The target is a PilZ domain-containing protein from an unclassified Nitrospira.

Target sequence: MEVTVEHRKHQRYLVRFKSILSTDGVRLETGLVLDLSLGGCRLMSAIHVAPGIPIEIHIRPDQHSPIYIPSAVVCWIGGSAFGVQFKELPELETTTLTRLLWTLRS

Starting minibinder sequence: MLERRLTRADYDRIAELEDRLLRTGDPADLRALAEFFPDPEALARFVYARLAEAGNPELFNKTKAGIEKLQREQ

The two are predicted to dock like this:
């Protein structure tokens, strides 16, 4: 059974949202979300990561409910920034994220 | 020594306390936030990262004094 949505390119929006990050679900680091899409985001943080490492992300958008990403994976690292891919978003978080991104279009 | 994994609710609470702390430097908010960290040094590292982003020296000094007080209480 194949999910066709996974190879579709998602629109990315430039943002500056505060975030909290953890690679083990216990130790916390600050982060700043620099762009955001339905499938992932780019983050700036001092957190120590490598490609392939799982990461949890809590995003606080301006004037919107927080978005909790319990399962993401680091895809690339460039300087103090890195990109992640969201793996399995619960339906509620997917809905919230979709609504947030819709507001960023206007 | 914190063995409990953080939940969505924990992250929401931490973010709320952080925002309040960044507005006021209230020692009560700092003390509440400390409960999510294994020791005052871990708390300091997290909070100082946010304060550096804010660029408010008076708030930084007030918060630093609060952290130093927590360290003495151990």
């Amino acid at each position: 059974m194949e999910v066709t949505v996974e190879h579709r390119k998602h629109q990315r929006y430039l943002v500056r949202f505060k975030s909290i990050l953890s690679t083990d679900g216990v130790r916390l680091e600050t982060g700043l979300v620099l762009d955001l899409s339905l499938g992932g985001c780019r983050l700036m943080s001092a957190i120590h990561v490598a490609p392939g490492i799982p990461i949890e992300i809590h995003i606080r958008p301006d004037q919107h409910s927080p978005i909790y990403i319990p399962s993401a994976v680091v895809c690339w690292i460039g300087g103090s920034a890195f990109g992640v891919q969201f793996k399995e978003l619960p339906e509620l978080e997917t809905t919230t994220l979709t609504r947030l991104l819709w507001t960023l279009r206007s | 020594m914190l063995e409990r994994r953080l939940t969505r609710a924990d992250y929401d609470r931490i973010a709320e306390l952080e925002d309040r702390l960044l507005r006021t430097g209230d020692p009560a908010d700092l003390r509440a936030l400390a409960e999510f960290f294994p020791d005052p040094e871990a708390l300091a590292r997290f909070v100082y990262a946010r304060l550096a982003e804010a660029g408010n020296p008076e708030l930084f000094n007030k918060t630093k004094a609060g952290i130093e007080k927590l360290q003495r209480e151990q």

All structures and changes in binding described here were predicted by computation, not measured.

## Mutant 1: A49 and R50

The binder mutations A49→G and R50→F altered helix 3. Both original residues rested against target T30, and R50 also touched target K18 and hydrogen-bonded to the backbone of S19 and G31. The mutant was predicted to engage the target less strongly than the parent sequence, the best design so far. Neither new residue held a steady contact, which probably explained the decline, and both were discarded.

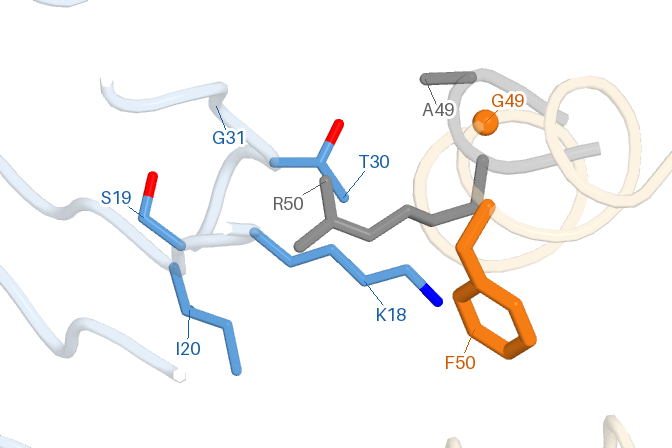
Binder A49→G and R50→F near target K18, S19, T30 and G31, with old side chains gray, new ones orange and target residues blue. The close-ups each come from a single predicted structure, whose polar contacts are dashed; the text follows the consensus of the predictions, so the two can differ.

## Mutant 2: L6, D12, F37 and A49

This mutant combined L6→Q, D12→E, F37→L and A49→Q. Loop residue L6 had lain against target G25, V26 and L28; D12, in helix 1, had hydrogen-bonded to target H58; loop residue F37 had touched target L28, and A49 target T30. The computed effect was a reduction in binding, so the parent sequence stayed. Q49 gained hydrogen bonds to target E29 and T30, but these apparently did not repay the loss of position 6's contact with L28 and position 12's bond to H58.

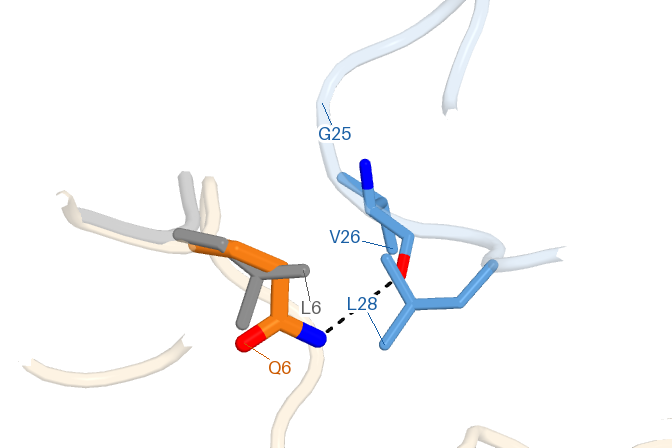
Binder L6→Q beside target G25, V26 and L28.

## Mutant 3: A15

A15→V enlarged a helix 1 residue that touched target R60 and hydrogen-bonded to it through the backbone. Following this mutation, the binder was expected to bind less tightly, and alanine was retained. Valine still touched R60, but the hydrogen bond disappeared and binder I14 left target L28. A branched side chain may have crowded the helix against the target.

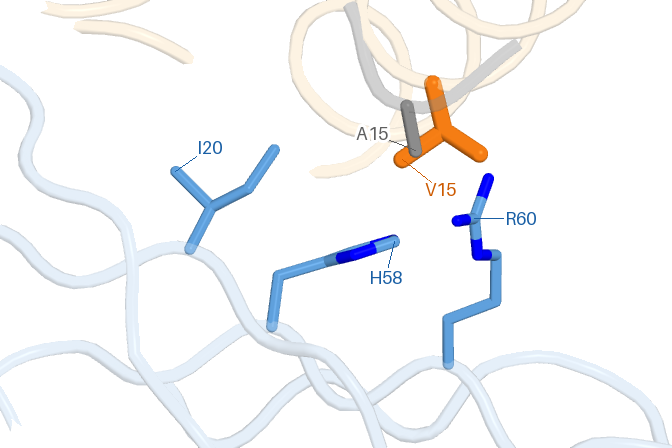
Binder A15→V near target I20, H58 and R60.

## Mutant 4: E16

E16→L removed a helix 1 charge that only grazed target R60. Relative to the parent sequence, the modelled interaction was about equally strong, and the mutation was not kept. Leucine grazed R60 too, suggesting that the glutamate had contributed little despite the opposite charge nearby.

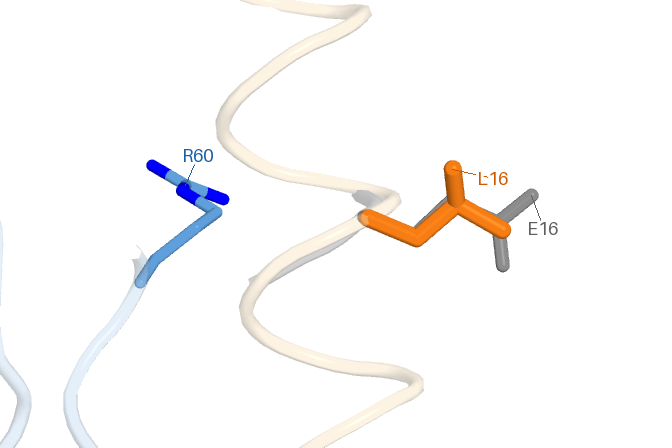
Binder E16→L beside target R60.

## Mutant 5: L6, D12, F37 and R45

L6→I, D12→E, F37→V and R45→K were made together. L6 and F37 had shared target L28, D12 had bonded to target H58, and R45, in helix 3, had brushed target E29. The mutant was predicted to associate far less readily and was dropped. I6 preserved leucine's contacts, but V37 and binder I14 lost L28, E12 lost the H58 bond, and K45 made no lasting contact. Even these chemically conservative exchanges seemed to disturb the fit.

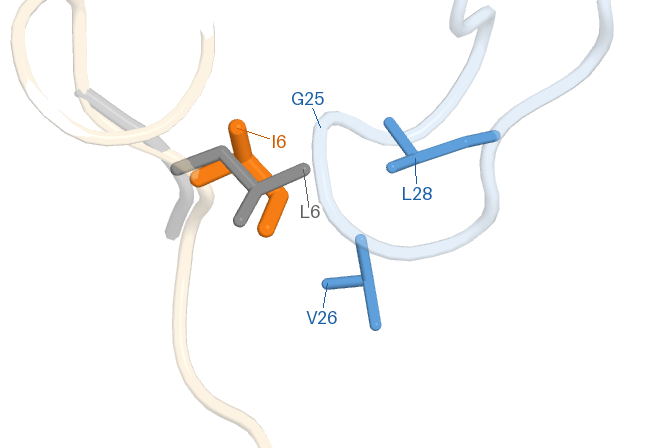
Binder L6→I beside target G25, V26 and L28.

## Mutant 6: R8, R45, F46 and R50

R8→D in helix 1 accompanied R45→Y, F46→W and R50→D in helix 3. R8 had formed a salt bridge with target E93, lain against Y68 and hydrogen-bonded to the P66 backbone. F46 had covered target I20, L28, E29 and T30, with R45 near target E29 and R50 against target K18 and T30. Predicted binding after these mutations was far weaker, and none was kept. The binder could not be placed reliably, so its new contacts were unknown; reversing two positive charges was one plausible cause.

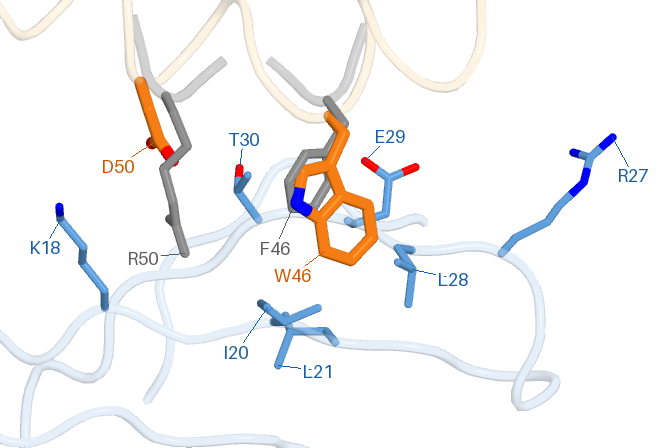
Binder F46→W and R50→D, laid onto the parent pose, near target K18, I20, L28, E29 and T30.

## Mutant 7: R23 and F37

R23→A changed a helix 1 residue with no stable target contact, while F37→P removed the ring resting on target L28. In the prediction, this mutant engaged the target less strongly than the parent sequence, which was retained. Proline scarcely reached L28, a loss that probably outweighed a new contact between binder P38 and target V26.

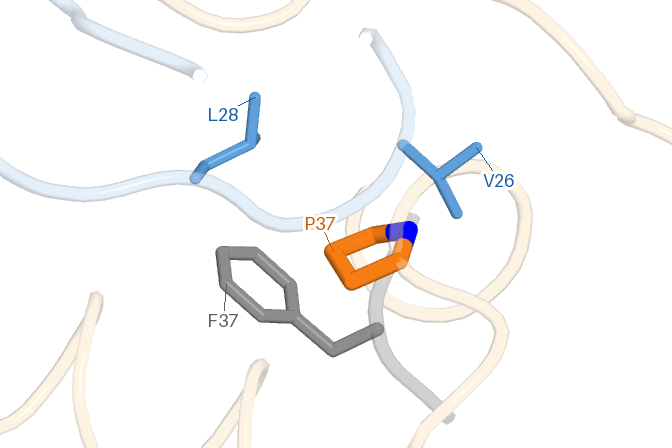
Binder F37→P near target V26 and L28.

## Mutant 8: A15

A15→G removed the methyl group that lay against target R60. The predicted effect on binding was an improvement, and G15 entered the parent sequence. Glycine only skimmed target I20 and R60 and lacked alanine's backbone hydrogen bond, so the contacts did not explain the gain. Taken with the valine result, it suggested that space here was limited.

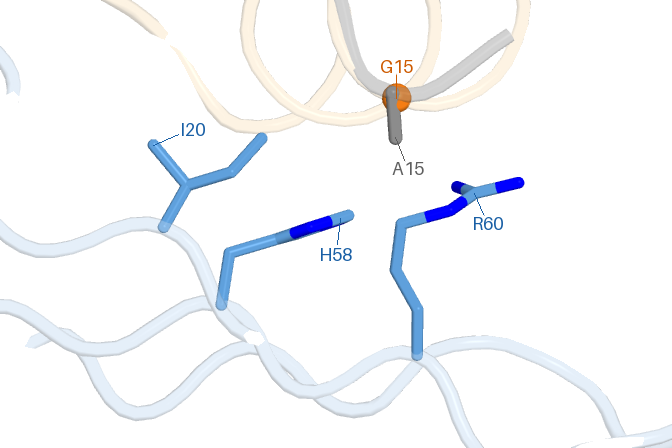
Binder A15→G near target I20, H58 and R60.

## Mutant 9: D12 and L22

D12→H and L22→H altered helix 1, where D12 bonded to target H58 and L22 lightly touched target K18. With both mutations, the binder was expected to hold the target less tightly, and neither was adopted. H22 behaved much like leucine, whereas H12 lost the H58 bond and binder R8 lost its bond to target P66. Position 12 was therefore the likelier cause.

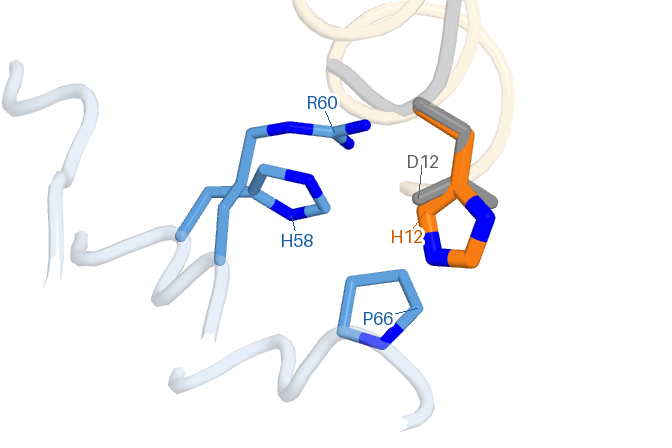
Binder D12→H near target H58, R60 and P66.

## Mutant 10: R8, E16, R50 and E53

This mutant carried R8→Q, E16→Q, R50→F and E53→N. R8 had held target P66, Y68 and E93, and R50 target K18, S19, T30 and G31; E16 and helix 3 residue E53 had made little or no contact. The mutations made the computed interaction far weaker and were rejected. Q8 lost the salt bridge and backbone bond, while F50 touched target K18 and R60 without hydrogen bonding. Binder R5, Y11 and D12 also lost hydrogen bonds, suggesting a disturbance across the interface.

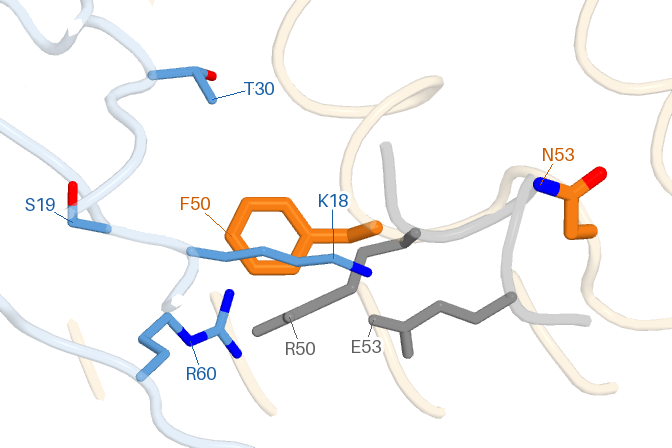
Binder R50→F and E53→N near target K18, S19, T30 and R60, with the old binder laid onto the new pose.

## Mutant 11: E3, R5, E18 and F46

E3→R, R5→V, E18→N and F46→Y came together. Loop residue R5 had paired with target E56 and bonded to the D24 backbone, and F46 had covered the patch around target L28. E3 had grazed target V26, and E18, in helix 1, target I20 and T30. The mutant was modelled as associating far less readily and was set aside. No dependable arrangement of the complex emerged. Valine's inability to make R5's polar contacts was a possible cause, though it was not tested alone.

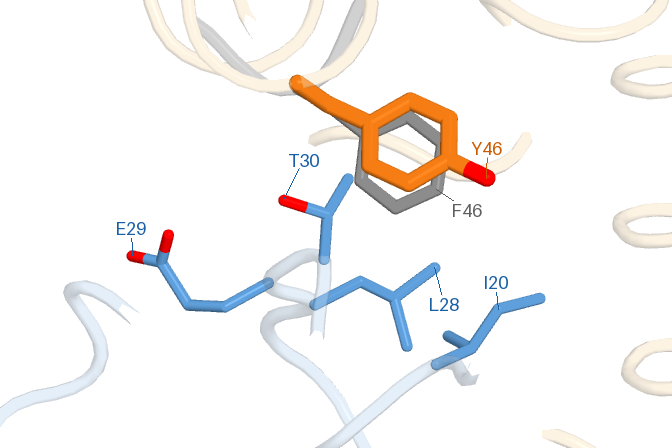
Binder F46→Y, laid onto the parent pose, near target I20, L28, E29 and T30.

## Mutant 12: R45

R45→A shortened a helix 3 side chain that just reached target E29. Computed binding afterward was essentially the same, and the parent sequence stood. Alanine made no steady contact, implying that the arginine's glancing one was dispensable.

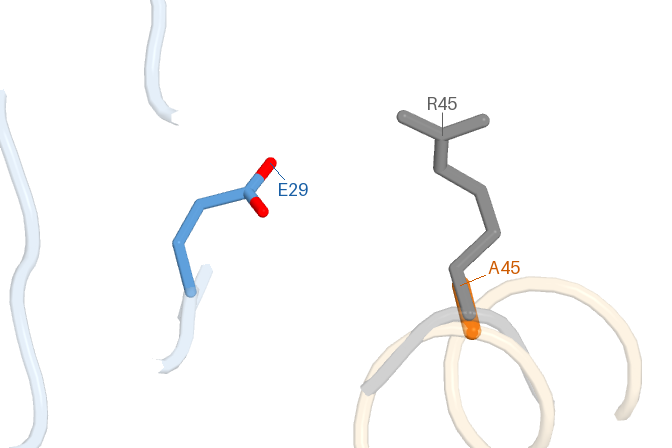
Binder R45→A beside target E29.

## Mutant 13: F37 and R50

F37→V and R50→Y replaced the ring on target L28 and the arginine bonded to the target backbone at S19 and G31. The mutant was predicted to engage the target far less strongly and was discarded. V37 hardly met L28, and Y50 retained only the contact with target K18. Two weakened sites may have compounded each other.

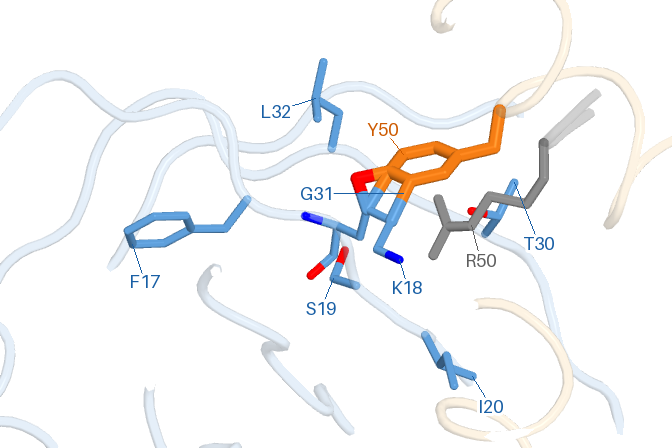
Binder R50→Y near target K18, S19, T30 and G31.

## Mutant 14: E16 and R45

E16→L and R45→G changed residues that brushed target R60 and E29, respectively. Judged against the parent sequence, the predicted effect was roughly neutral, and neither was carried forward. L16 still brushed R60, G45 had no stable contact, and binder I14 slipped off target L28 at no evident cost. Both mutated positions again appeared peripheral.

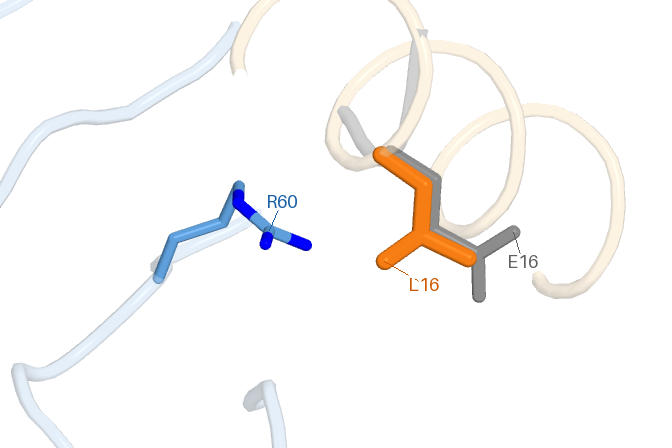
Binder E16→L near target R60.

## Mutant 15: E3, R5, G15 and D19

The mutations were E3→N, R5→Q, G15→Q and D19→Q. R5 had formed a salt bridge with target E56, as had helix 1 residue D19 with target K18 and R60; E3 and G15 had made only faint contacts. Following these changes, the binder was expected to bind far less tightly, and the parent sequence remained. Q5 kept the bond to the target D24 backbone, but those salt bridges vanished and the binder shifted. Lost charge pairing and added bulk at position 15 could both have contributed.

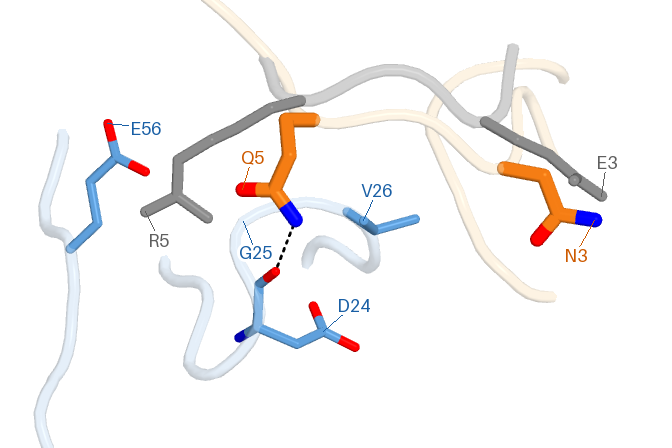
Binder R5→Q and E3→N near target D24, G25, V26 and E56.

## Mutant 16: R8

R8→W replaced the arginine that linked target P66, Y68 and E93. Relative to the parent sequence, it made the predicted interaction far weaker, and arginine was kept. The mutant's position on the target was too uncertain to assign contacts. Tryptophan offers a broad packing surface but no positive charge, so the site probably depended on arginine's combination of reach, hydrogen bonding and attraction to E93.

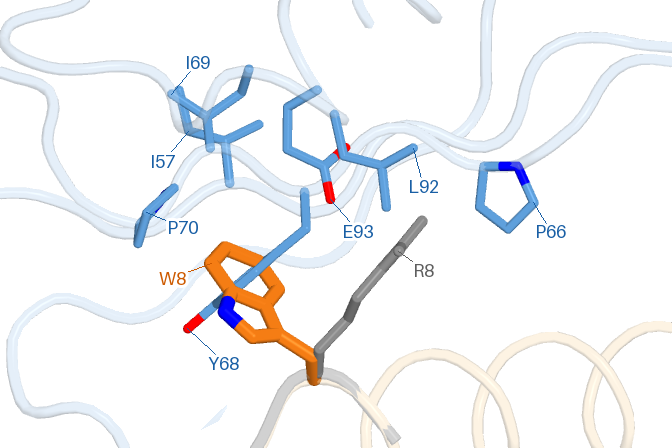
Binder R8→W, laid onto the parent pose, near target P66, Y68 and E93.

## Mutant 17: L6 and F46

L6→K and F46→Y altered two neighbors of target L28. L6 had also touched target G25 and V26, and F46 target I20, E29 and T30. The mutant was predicted to associate more readily and became the parent sequence. K6 preserved the L28 contact and a backbone bond to G25, and added a hydrogen bond to the V26 backbone. Y46 kept the ring's contacts except I20. Lysine's hydrocarbon stem and polar tip may have suited the target loop, although neither mutation was isolated.

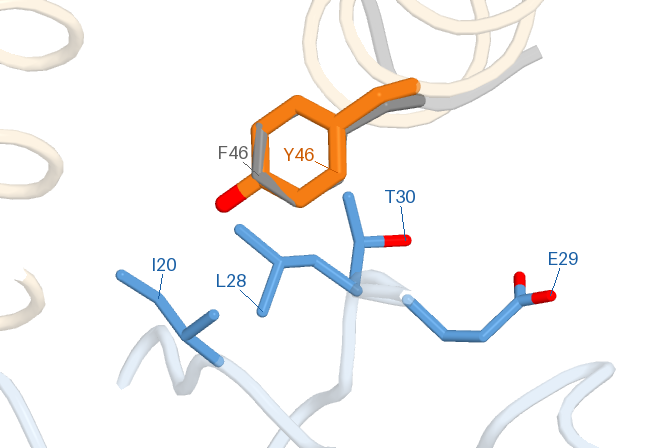
Binder F46→Y near target I20, L28, E29 and T30.

## Mutant 18: L2, R50, A54 and N56

L2→A and N56→D in loops joined R50→L and A54→V in helix 3. Of the original residues, only R50 had steadily contacted the target, at K18, S19, T30 and G31. Modelled binding after these mutations was stronger, and all were adopted. L50 gave up the backbone hydrogen bonds and merely skimmed K18 and T30, A2 grazed target V26, and V54 and D56 made no lasting contact. Meanwhile, binder E18 settled against target I20 and formed a salt bridge with target R60. The gain may thus have been indirect, and could not be assigned to one mutation.

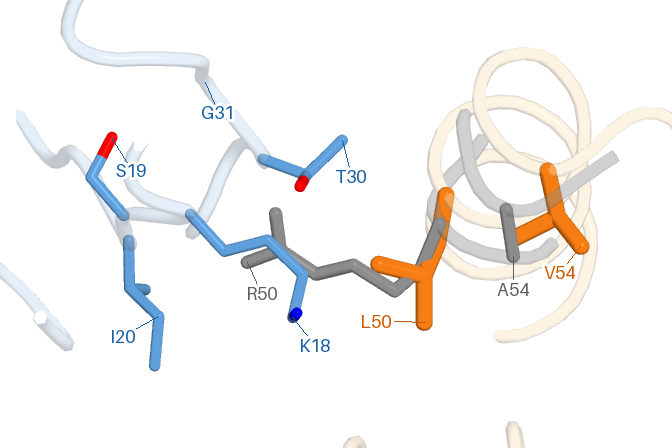
Binder R50→L and A54→V near target K18, S19, I20, T30 and G31.

## Mutant 19: R8, D12, D19 and F37

R8→I, D12→N, D19→E and F37→L were combined. R8 had held target P66, Y68 and E93, while D12, D19 and F37 had met target H58, R60 and L28, respectively. The mutant was computed to engage the target less strongly and was not kept. N12, E19 and L37 preserved their predecessors' contacts, but I8 retained only Y68, and binder E18 lost its salt bridge to R60. These missing polar contacts were the likely cause.

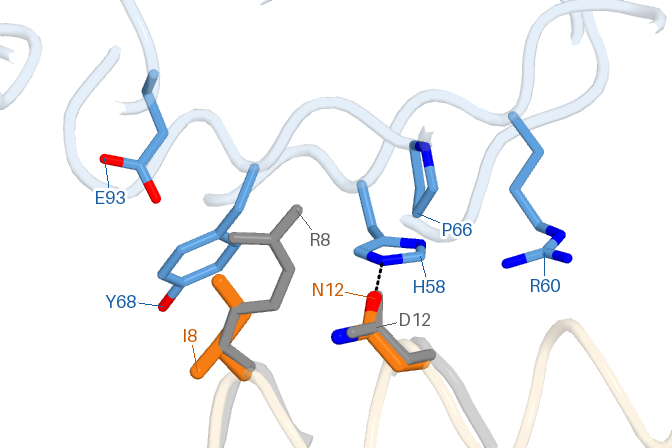
Binder R8→I and D12→N near target H58, R60, P66, Y68 and E93.

## What the predictions favored

The best design was mutant 18, which carried L2→A, L6→K, A15→G, F46→Y, R50→L, A54→V and N56→D. Its interface was modelled with confidence, and its predicted binding was far stronger than that of the starting design.

Final sequence: MAERRKTRADYDRIGELEDRLLRTGDPADLRALAEFFPDPEALARYVYALLAEVGDPELFNKTKAGIEKLQREQ

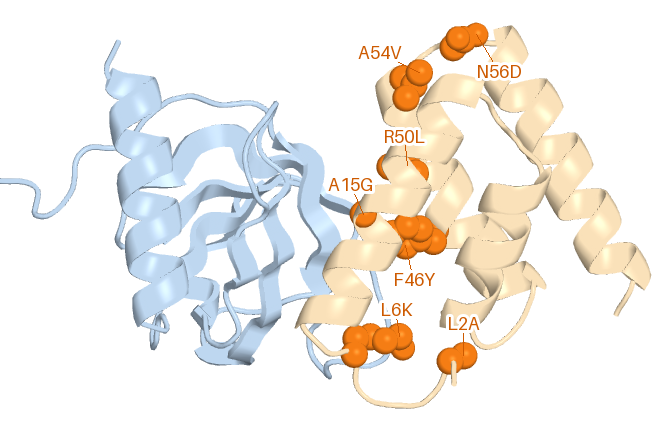
The final complex, with the target pale blue, the binder pale orange and side chains that differ from the start as orange spheres.

The predictions favored a binder that covered the target's hydrophobic I20 and L28 and paired with the surrounding charges. Binder Y11, I14, F37 and Y46 supplied the cover, with Y11 also touching target H58 and Y68 and hydrogen-bonding to E56; Y11 and I14 were never varied. Position 46 accepted phenylalanine or tyrosine, and position 6 accepted leucine or lysine, both of which reached target L28 while the backbone bonded to G25.

Among the polar residues, arginine at binder position 8, facing target E93, had the clearest support. The favored designs also kept R5 for target E56, D12 for target H58, and acidic E18 and D19 near target R60. In the final model, binder E53 additionally paired with target R16, and binder L22 rested on target K18. Glycine was preferred at position 15, whereas positions 16 and 45 tolerated the single changes tried.

The predictions argued against replacing binder R8 or enlarging position 15. On the less direct evidence of combined mutations, they also disfavored neutralizing R5, replacing D12, shrinking F37, or placing an aromatic or acidic residue at position 50, where leucine was accommodated despite the loss of arginine's hydrogen bonds.